# Mutating a nanobody against ATP--cobalamin adenosyltransferase

The target is ATP--cobalamin adenosyltransferase from *Geoglobus acetivorans*.

Target sequence: MKKANKTHLFNLELVEKDDLRIETVGSIDEANAFIGLAKTRIKDKKLRGILTDVQIMMFKAGSQCVGGDVKISEGDLKYLLDTINDLQKVVKMPDSFIILEKDEISALLSIARSIVRRAERRAVTLYRNGVVEYLLVEWLNKLSYLMYLMILAVQNGEYESIEL

Starting nanobody, numbered sequentially along the chain: QVQLQESGGGLVQAGGSLRLSCAASAALSRRAIVGWYRQAPGKERAAAAAAWYGIQIYAADSVKGRFTISRDNAKNTVYLQMNSLKPEDTAVYYCAAVDIFARTKPYWGQGTQVTVSS

Structure prediction before any mutation:
């Protein structure tokens, strides 16, 4: 019997449309699209290059969630860690509570970061269910921090401080 | 609704090669996973190889290294290159596009018969 709330994975497994694998890969694909949009507005060649590399790795993460052979690697995590280290040396870190988003580019990246954080929460559950390795969870965690630094970088340290 | 039609099957000696074609009636969604599936006599249909965004993401252990999926977007055609064929590769081969975010099930055509003689 065919059910309206079900769909097929590429291995022909019939699953619920809210299957956690579909939810996780959907979040990754959505975040990747917003990163792509933001990237089209960024002129800095180095920052565009980083975002392109992130988009490729997000494809690998999505493949992994649906049982593909292409997966996040230790090298992919090292890439994020090295990039985080480099950006930390050049961005102006806030010393107060701020409104992070100053313009359209930073807003698009902030939306994407929020979606990455949602994907991380779902990936934790996939990990606990034995679907993915912890490396994917760690990679998503570091990606969200890298995106925070990217937002600061595209603003050249310009942000609006808030007194609470 | 995109229609897919398989071709390129036939009789081939063990160790030989074949290239299967899967012609789409319109451009396939970039986010759809396109797969080649096979059904040997008495067995259930199973994925042999699959690609996503034009990149191979899966090959079954029994065909890994021998089967390669590729795509020609200009022709709306997906290919399966099968090398070093074995008698156990004998099956009807099907292609399908799976959009895991859509409600639609795979659309199956007639398939194309591959027979590998020893």
């Amino acid at each position: 019997m065919k059910k309206a709330n079900k769909t097929h994975l590429f291995n022909l497994e019939l699953v619920e449309k809210d299957d956690l694998r579909i939810e996780t890969v959907g979040s990754i694909d959505e975040a990747n699209a917003f990163i792509g949009l933001a990237k089209t507005r960024i002129k800095d060649k180095k920052l565009r290059g980083i975002l392109t590399d992130v988009q490729i790795m997000m494809f690998k993460a999505g493949s992994q969630c649906v049982g593909g052979d292409v997966k996040i690697s230790e090298g992919d995590l090292k890439y994020l860690l090295d990039t985080i280290n480099d950006l930390q040396k050049v961005v102006k870190m806030p010393d107060s509570f701020i409104i992070l988003e100053k313009d359209e580019i930073s807003a698009l990246l902030s939306i994407a970061r929020s979606i990455v954080r949602r994907a991380e929460r779902r990936a934790v559950t996939l990990y606990r269910n034995g679907v993915v390795e912890y490396l994917l969870v760690e990679w998503l965690n570091k990606l969200s921090y890298l995106m925070y630094l990217m937002i600061l970088a595209v603003q050249n340290g310009e942000y609006e401080s808030i007194e609470l | 609704q995109v229609q897919l039609q398989e071709s390129g099957g036939g009789l081939v000696q063990a160790g030989g090669s074949l290239r299967l074609s899967c012609a789409a009636s319109a451009a396939l969604s970039r986010r759809a996973i396109v797969g080649w599936y096979r059904q040997a006599p008495g067995k259930e249909r199973a994925a042999a190889a699959a690609a996503w965004y034009g990149i191979q993401i899966y090959a079954a252990d029994s065909v890994k290294g021998r089967f390669t999926i590729s795509r020609d977007n200009a022709k709306n055609t997906v290919y399966l290159q099968m090398n070093s064929l074995k008698p156990e590769d004998t099956a009807v081969y099907y292609c399908a596009a799976v959009d895991i975010f859509a409600r639609t099930k795979p659309y199956w055509g007639q398939g194309t018969q591959v027979t590998v003689s020893s």

Every structure and binding effect described here is computed, and none has been measured.

## 1. What do R30D and Y53K do together?

The binder's Arg30, in CDR1, has no stable target contact. Its Tyr53, in CDR2, hydrogen-bonds to the target's Asp29 and rests against Phe59.

The pair is predicted to improve binding and becomes the baseline. Asp30 stays out of contact, while Lys53 forms a salt bridge with Asp29 and still lies against Phe59. The charge pairing is the likely reason, though neither mutation is tested alone.

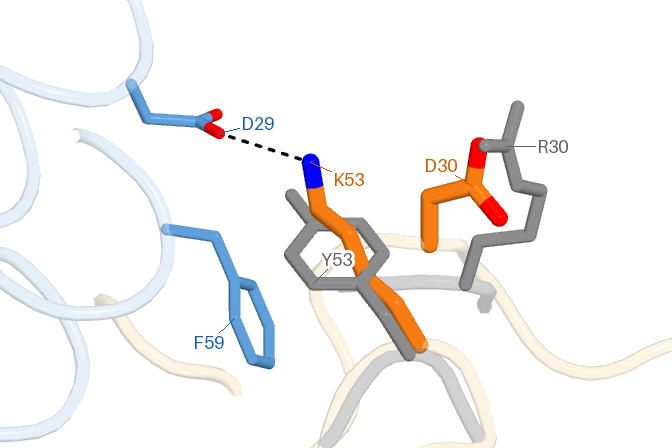
Y53K and R30D near the target's Asp29 and Phe59, with old side chains in gray, new ones in orange and target residues in blue. These views use one predicted model apiece and draw its polar contacts as dashes; the text counts only contacts that most of the models share.

## 2. How do R31K and F101L fare?

The binder's Arg31 holds no lasting contact, and Phe101, in CDR3, sits against Gly26 on a target helix.

The predicted effect is positive, so both mutations join the baseline. Lys31 also forms a salt bridge with the target's Asp29, while Leu101 only grazes Ile22 and Gly26. The added bridge may outweigh the lighter packing.

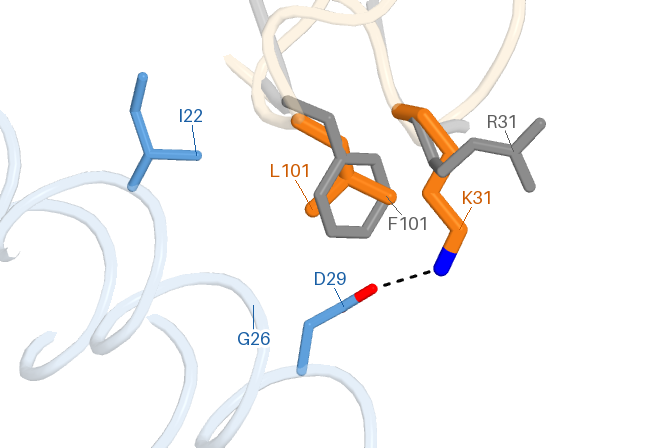
F101L and R31K with the target's Ile22, Gly26 and Asp29.

## 3. What happens with A50S and V98L?

The binder's Ala50 (CDR2) and Val98 (CDR3) both touch Phe10, on a target loop.

This step is computed to be unfavorable and is dropped. Leu98 keeps the contact, but Ser50 hardly reaches the ring, and the nanobody shifts. A polar hydroxyl beside Phe10 or the longer leucine could be responsible.

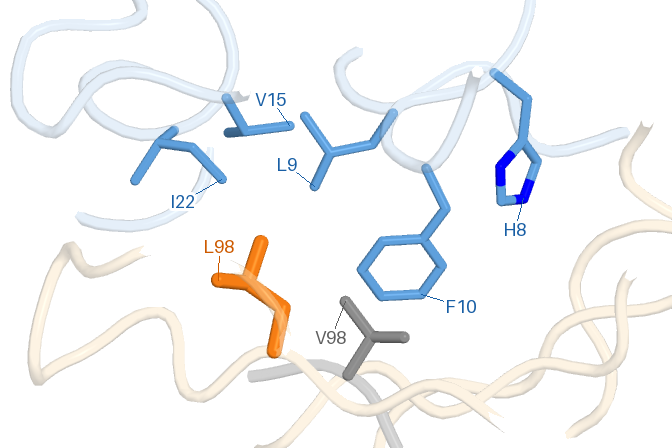
V98L with the target's His8, Leu9, Phe10, Val15 and Ile22.

## 4. What does K31N change?

This mutation replaces the lysine just paired with the target's Asp29.

It is predicted to impair binding, so Lys31 stays. Shorter and uncharged, Asn31 merely brushes Asp29, and a new salt bridge from the binder's Arg103 to Glu23 does not compensate. This suggests that the Lys31 bridge matters.

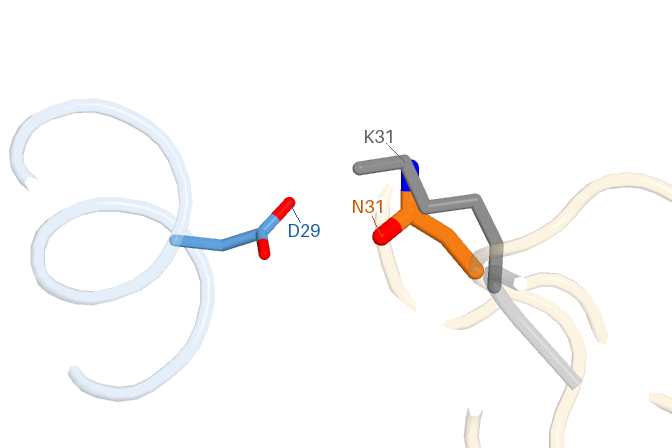
K31N beside the target's Asp29.

## 5. What is the effect of P106S?

The binder's Pro106, in CDR3, leans on His8 in a target strand.

The mutation is predicted to be neutral and is not kept. Ser106 has no consistent target contact, so the proline's packing appears to contribute little.

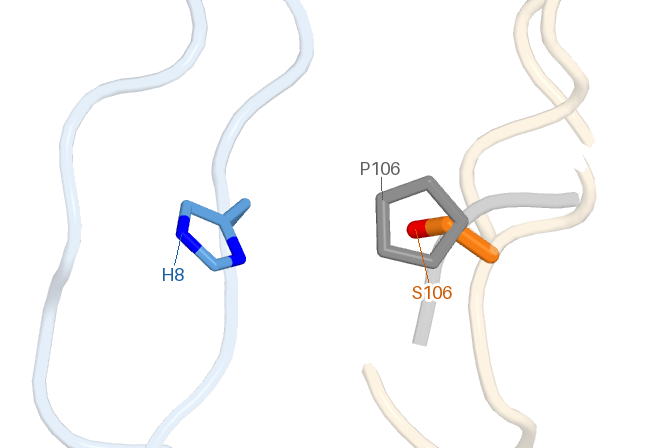
P106S beside the target's His8.

## 6. How does V98Y play out?

Here a large aromatic residue replaces the binder's Val98, which touches the target's Phe10.

The swap is predicted to be harmless, but the baseline keeps valine. Tyr98 reaches both Leu9 and Phe10, while the binder's Pro106 loses His8. There seems to be room for a ring, with no net gain.

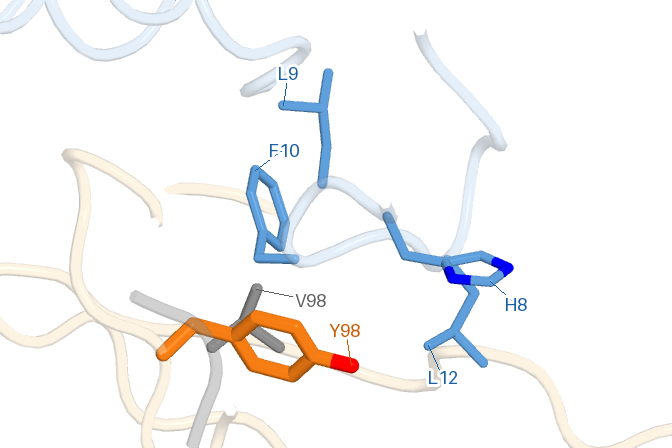
V98Y with the target's His8, Leu9, Phe10 and Leu12.

## 7. What comes of I33K and I57V?

The binder's Ile33 (CDR1) contacts the target's Phe10. Ile57 (CDR2) nestles against Phe59, Ser63 and Val70, and makes a backbone-to-backbone hydrogen bond with Asp69.

The predicted effect is strongly negative, and the pair is discarded. No reliable binding pose emerges, so there are no new contacts to inspect. A charge beside Phe10 and a smaller residue at 57 are both plausible causes.

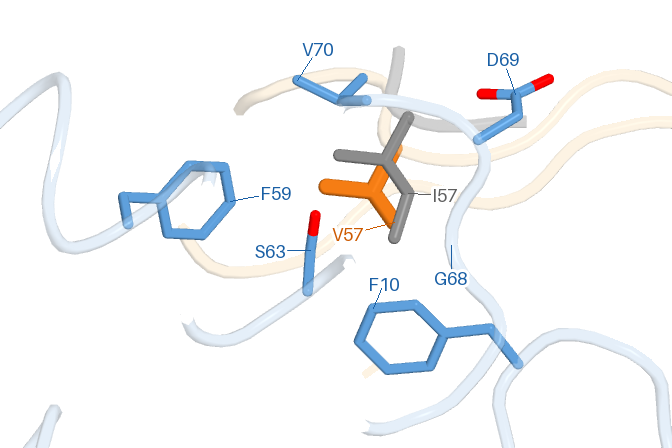
I57V with the target's Phe10, Phe59, Ser63, Gly68, Asp69 and Val70.

## 8. What about K31R with I33L?

In the baseline, Lys31 pairs with the target's Asp29, and Ile33 rests on Phe10.

Together the mutations are predicted to be deleterious, and neither is kept. Arg31 and Leu33 preserve those interactions, but the nanobody moves, taking its Val98 off Phe10 and its Arg45 off Leu12. Similar chemistry in a different shape may seat the binder less well.

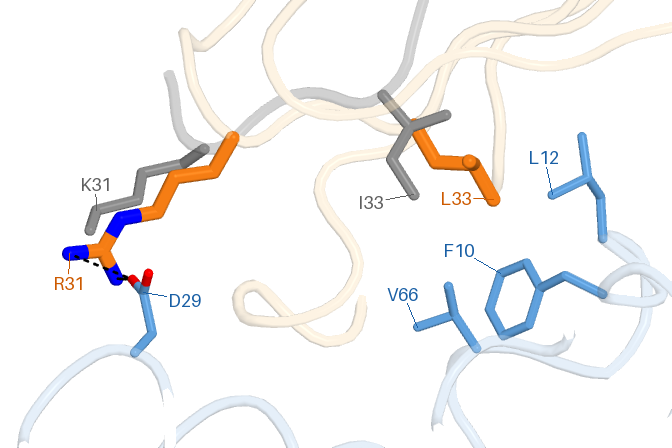
I33L and K31R with the target's Phe10, Leu12, Asp29 and Val66.

## 9. What does I57L do?

This mutation moves a methyl branch in the binder side chain that meets the target's Phe59, Ser63 and Val70.

It is predicted to be severely harmful, and Ile57 remains. The variant cannot be placed on the target with confidence. Leucine matches isoleucine in size and hydrophobicity, so shape probably matters here.

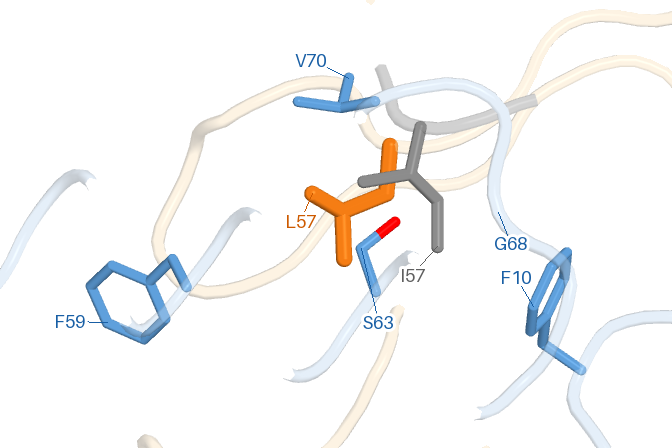
I57L with the target's Phe10, Phe59, Ser63, Gly68 and Val70.

## 10. And what does I57T do?

Threonine branches at the beta carbon, as Ile57 does, but brings a smaller, polar side chain to the same target patch.

The mutation is computed to be highly unfavorable and is set aside. Thr57 retains Phe59, Ser63 and the backbone bond to Asp69, but loses Val70. Taken with the leucine result, this suggests that the site needs isoleucine's branching and its nonpolar reach.

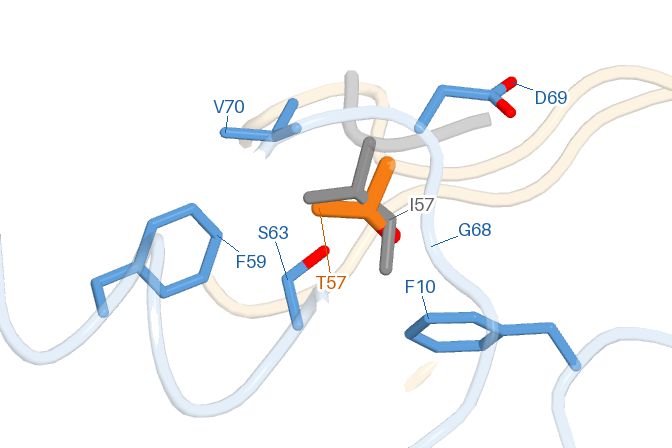
I57T with the target's Phe10, Phe59, Ser63, Gly68, Asp69 and Val70.

## 11. How does P106N compare with the baseline?

An amide now replaces the binder's proline ring next to the target's His8.

The change is predicted to be neutral, and proline stays. Asn106 only skims His8, which again points to a dispensable contact.

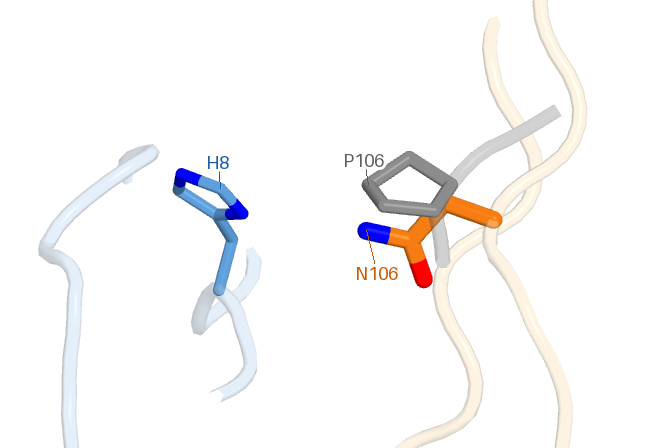
P106N beside the target's His8.

## 12. What follows from K53N and L101T?

The binder's Lys53 bridges to the target's Asp29 and lies along Phe59. Leu101 lightly touches Ile22 and Gly26.

This step is predicted to impair binding and is not adopted. Neither Asn53 nor Thr101 maintains a target contact. Lys53 had more to lose and is the likelier cause, although the effects cannot be separated.

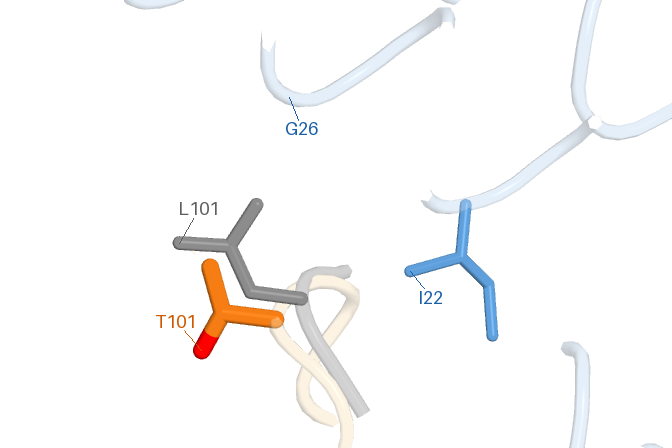
L101T with the target's Ile22 and Gly26.

## 13. What do I33F and A59H bring?

The binder's Ile33 meets the target's Phe10, while its Ala59, in CDR2, hydrogen-bonds to Asp69 through the backbone.

The predicted effect is negative, leaving the baseline unchanged. Phe33 touches Val66 as well as Phe10, and His59 keeps the backbone bond. However, the binder's Ile100 loses Val25, and Ala102 loses Thr7 and Ile22. The added bulk may displace CDR3.

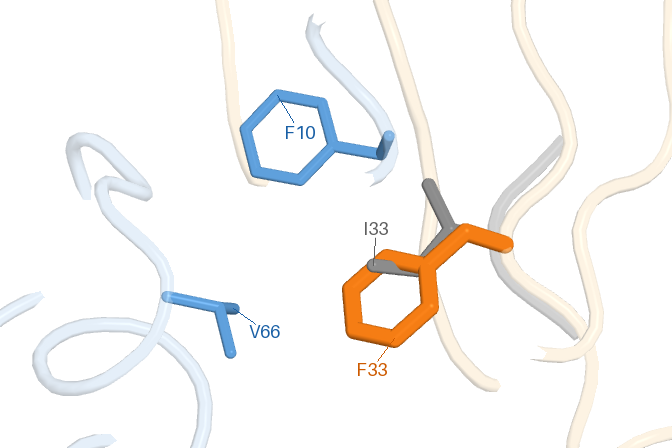
I33F with the target's Phe10 and Val66.

## 14. Where do A50P and W52H lead?

The binder's Ala50 touches the target's Phe10. Nearby, Trp52 spreads across Val25, Phe59, Gly62 and Ser63 on the target's helices.

The pair is predicted to be strongly deleterious and is dropped. With no trustworthy pose, the cause is uncertain. Histidine would cover less surface than tryptophan, and proline could distort the CDR2 backbone.

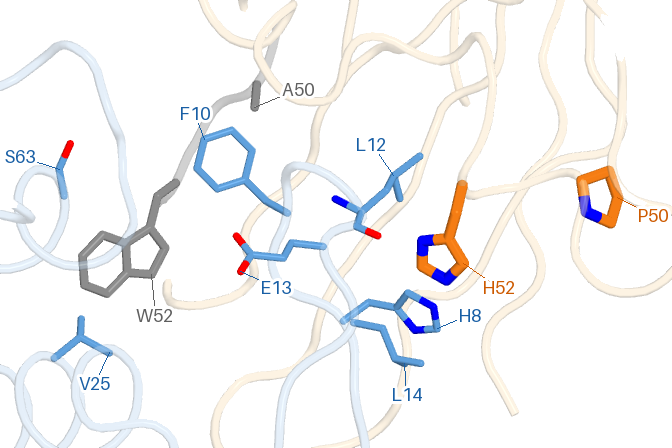
W52H and A50P laid onto the earlier design's pose, with the target's His8, Phe10, Leu12, Val25 and Ser63.

## 15. How do I33L and K53F combine?

These mutations replace the binder's Ile33, on the target's Phe10, and Lys53, which engages Asp29 and Phe59.

The combination is computed to be unfavorable and is not retained. Leu33 still meets Phe10, and Phe53 touches the target's Phe59 but cannot form the salt bridge. As in step 8, the pose shifts and the binder's Val98 and Arg45 lose their packing. Leu33 is therefore a suspect alongside the missing charge.

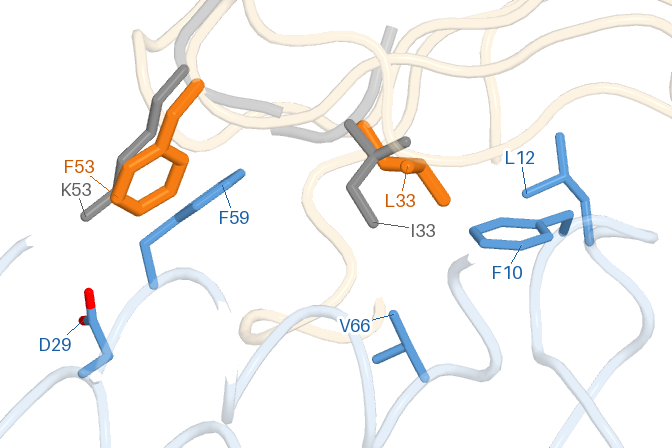
K53F and I33L with the target's Phe10, Leu12, Asp29, Phe59 and Val66.

## 16. What difference does A102G make?

The binder's Ala102, in CDR3, sits against the target's Thr7 and Ile22.

Removing its methyl group is predicted to be beneficial, and Gly102 enters the baseline. The packing gives way to a backbone hydrogen bond with Thr7. Alanine made such a bond in the starting design, so glycine's flexibility may simply make it easier to form.

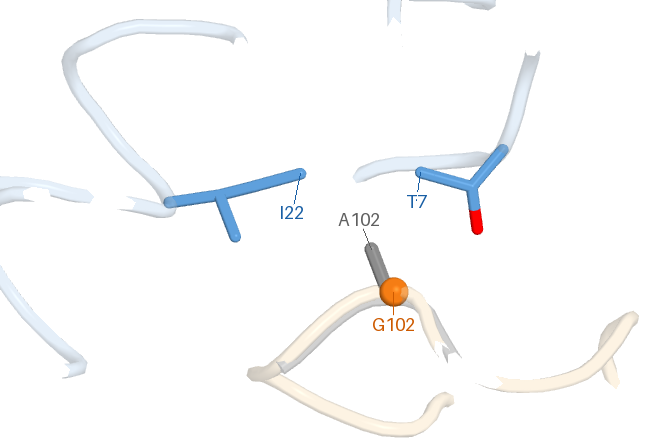
A102G with the target's Thr7 and Ile22.

## 17. What results from A59V and V98I?

The binder's Ala59 bonds to the target's Asp69 through its backbone, and Val98 contacts Phe10.

The pair is predicted to be neutral and is not carried forward. Val59 and Ile98 preserve both interactions. The salt bridge from the binder's Lys64 to Asp69 disappears, apparently at little net cost.

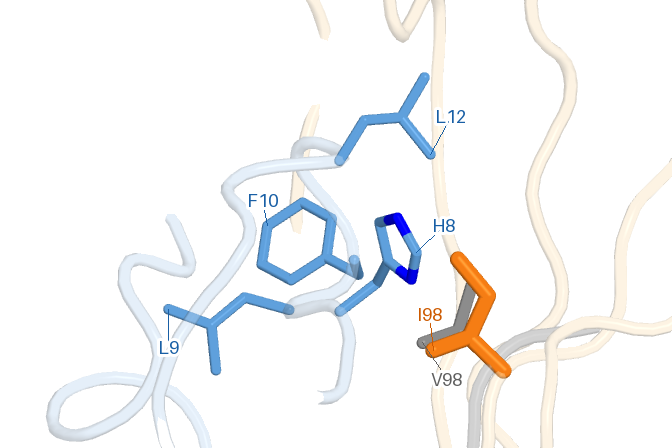
V98I with the target's His8, Leu9, Phe10 and Leu12.

## What the predictions favor

The best design is the baseline from step 16, carrying R30D, R31K, Y53K, F101L and A102G. Its modelled interface is confident, and it is predicted to bind far better than the starting nanobody.

Final sequence: QVQLQESGGGLVQAGGSLRLSCAASAALSDKAIVGWYRQAPGKERAAAAAAWKGIQIYAADSVKGRFTISRDNAKNTVYLQMNSLKPEDTAVYYCAAVDILGRTKPYWGQGTQVTVSS

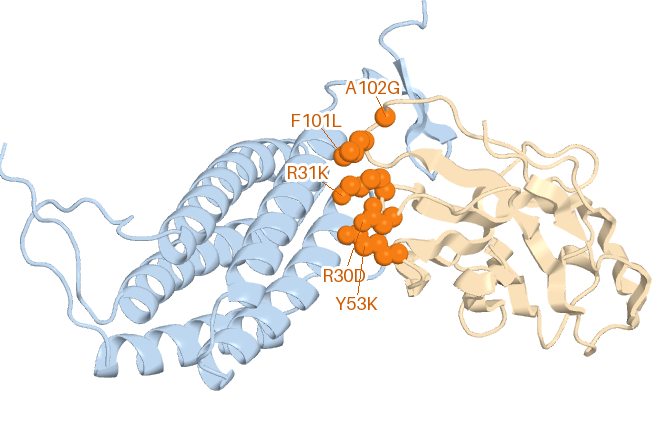
The final complex, with the target in pale blue, the binder in pale orange and side chains that differ from the start as orange spheres.

Around the target's Asp29, the predictions favor positive charge, supplied by the binder's Lys31 and Lys53. Every step that replaces either with an uncharged residue is computed to be unfavorable.

On the helical surface around the target's Phe59, they favor closely fitted hydrophobic residues. The binder's Ile57 has the clearest support, as even leucine is predicted to be severely harmful. Trp52 also looks worth preserving, though it is never changed alone.

The target's Phe10 and Leu12 lie against a largely nonpolar patch formed by the binder's Ile33, Tyr37, Ala50, Tyr58, Val98 and Trp108. Changes at 33 and 50 are best avoided, although that evidence comes only from paired mutations.

Backbone hydrogen bonds complete the interface, linking binder residues 57 and 59 to the target's Asp69, and Gly102 to Thr7. The predictions prefer glycine to alanine at 102. They leave the most freedom at 98, which tolerates tyrosine or isoleucine, and at 106, which tolerates small polar residues.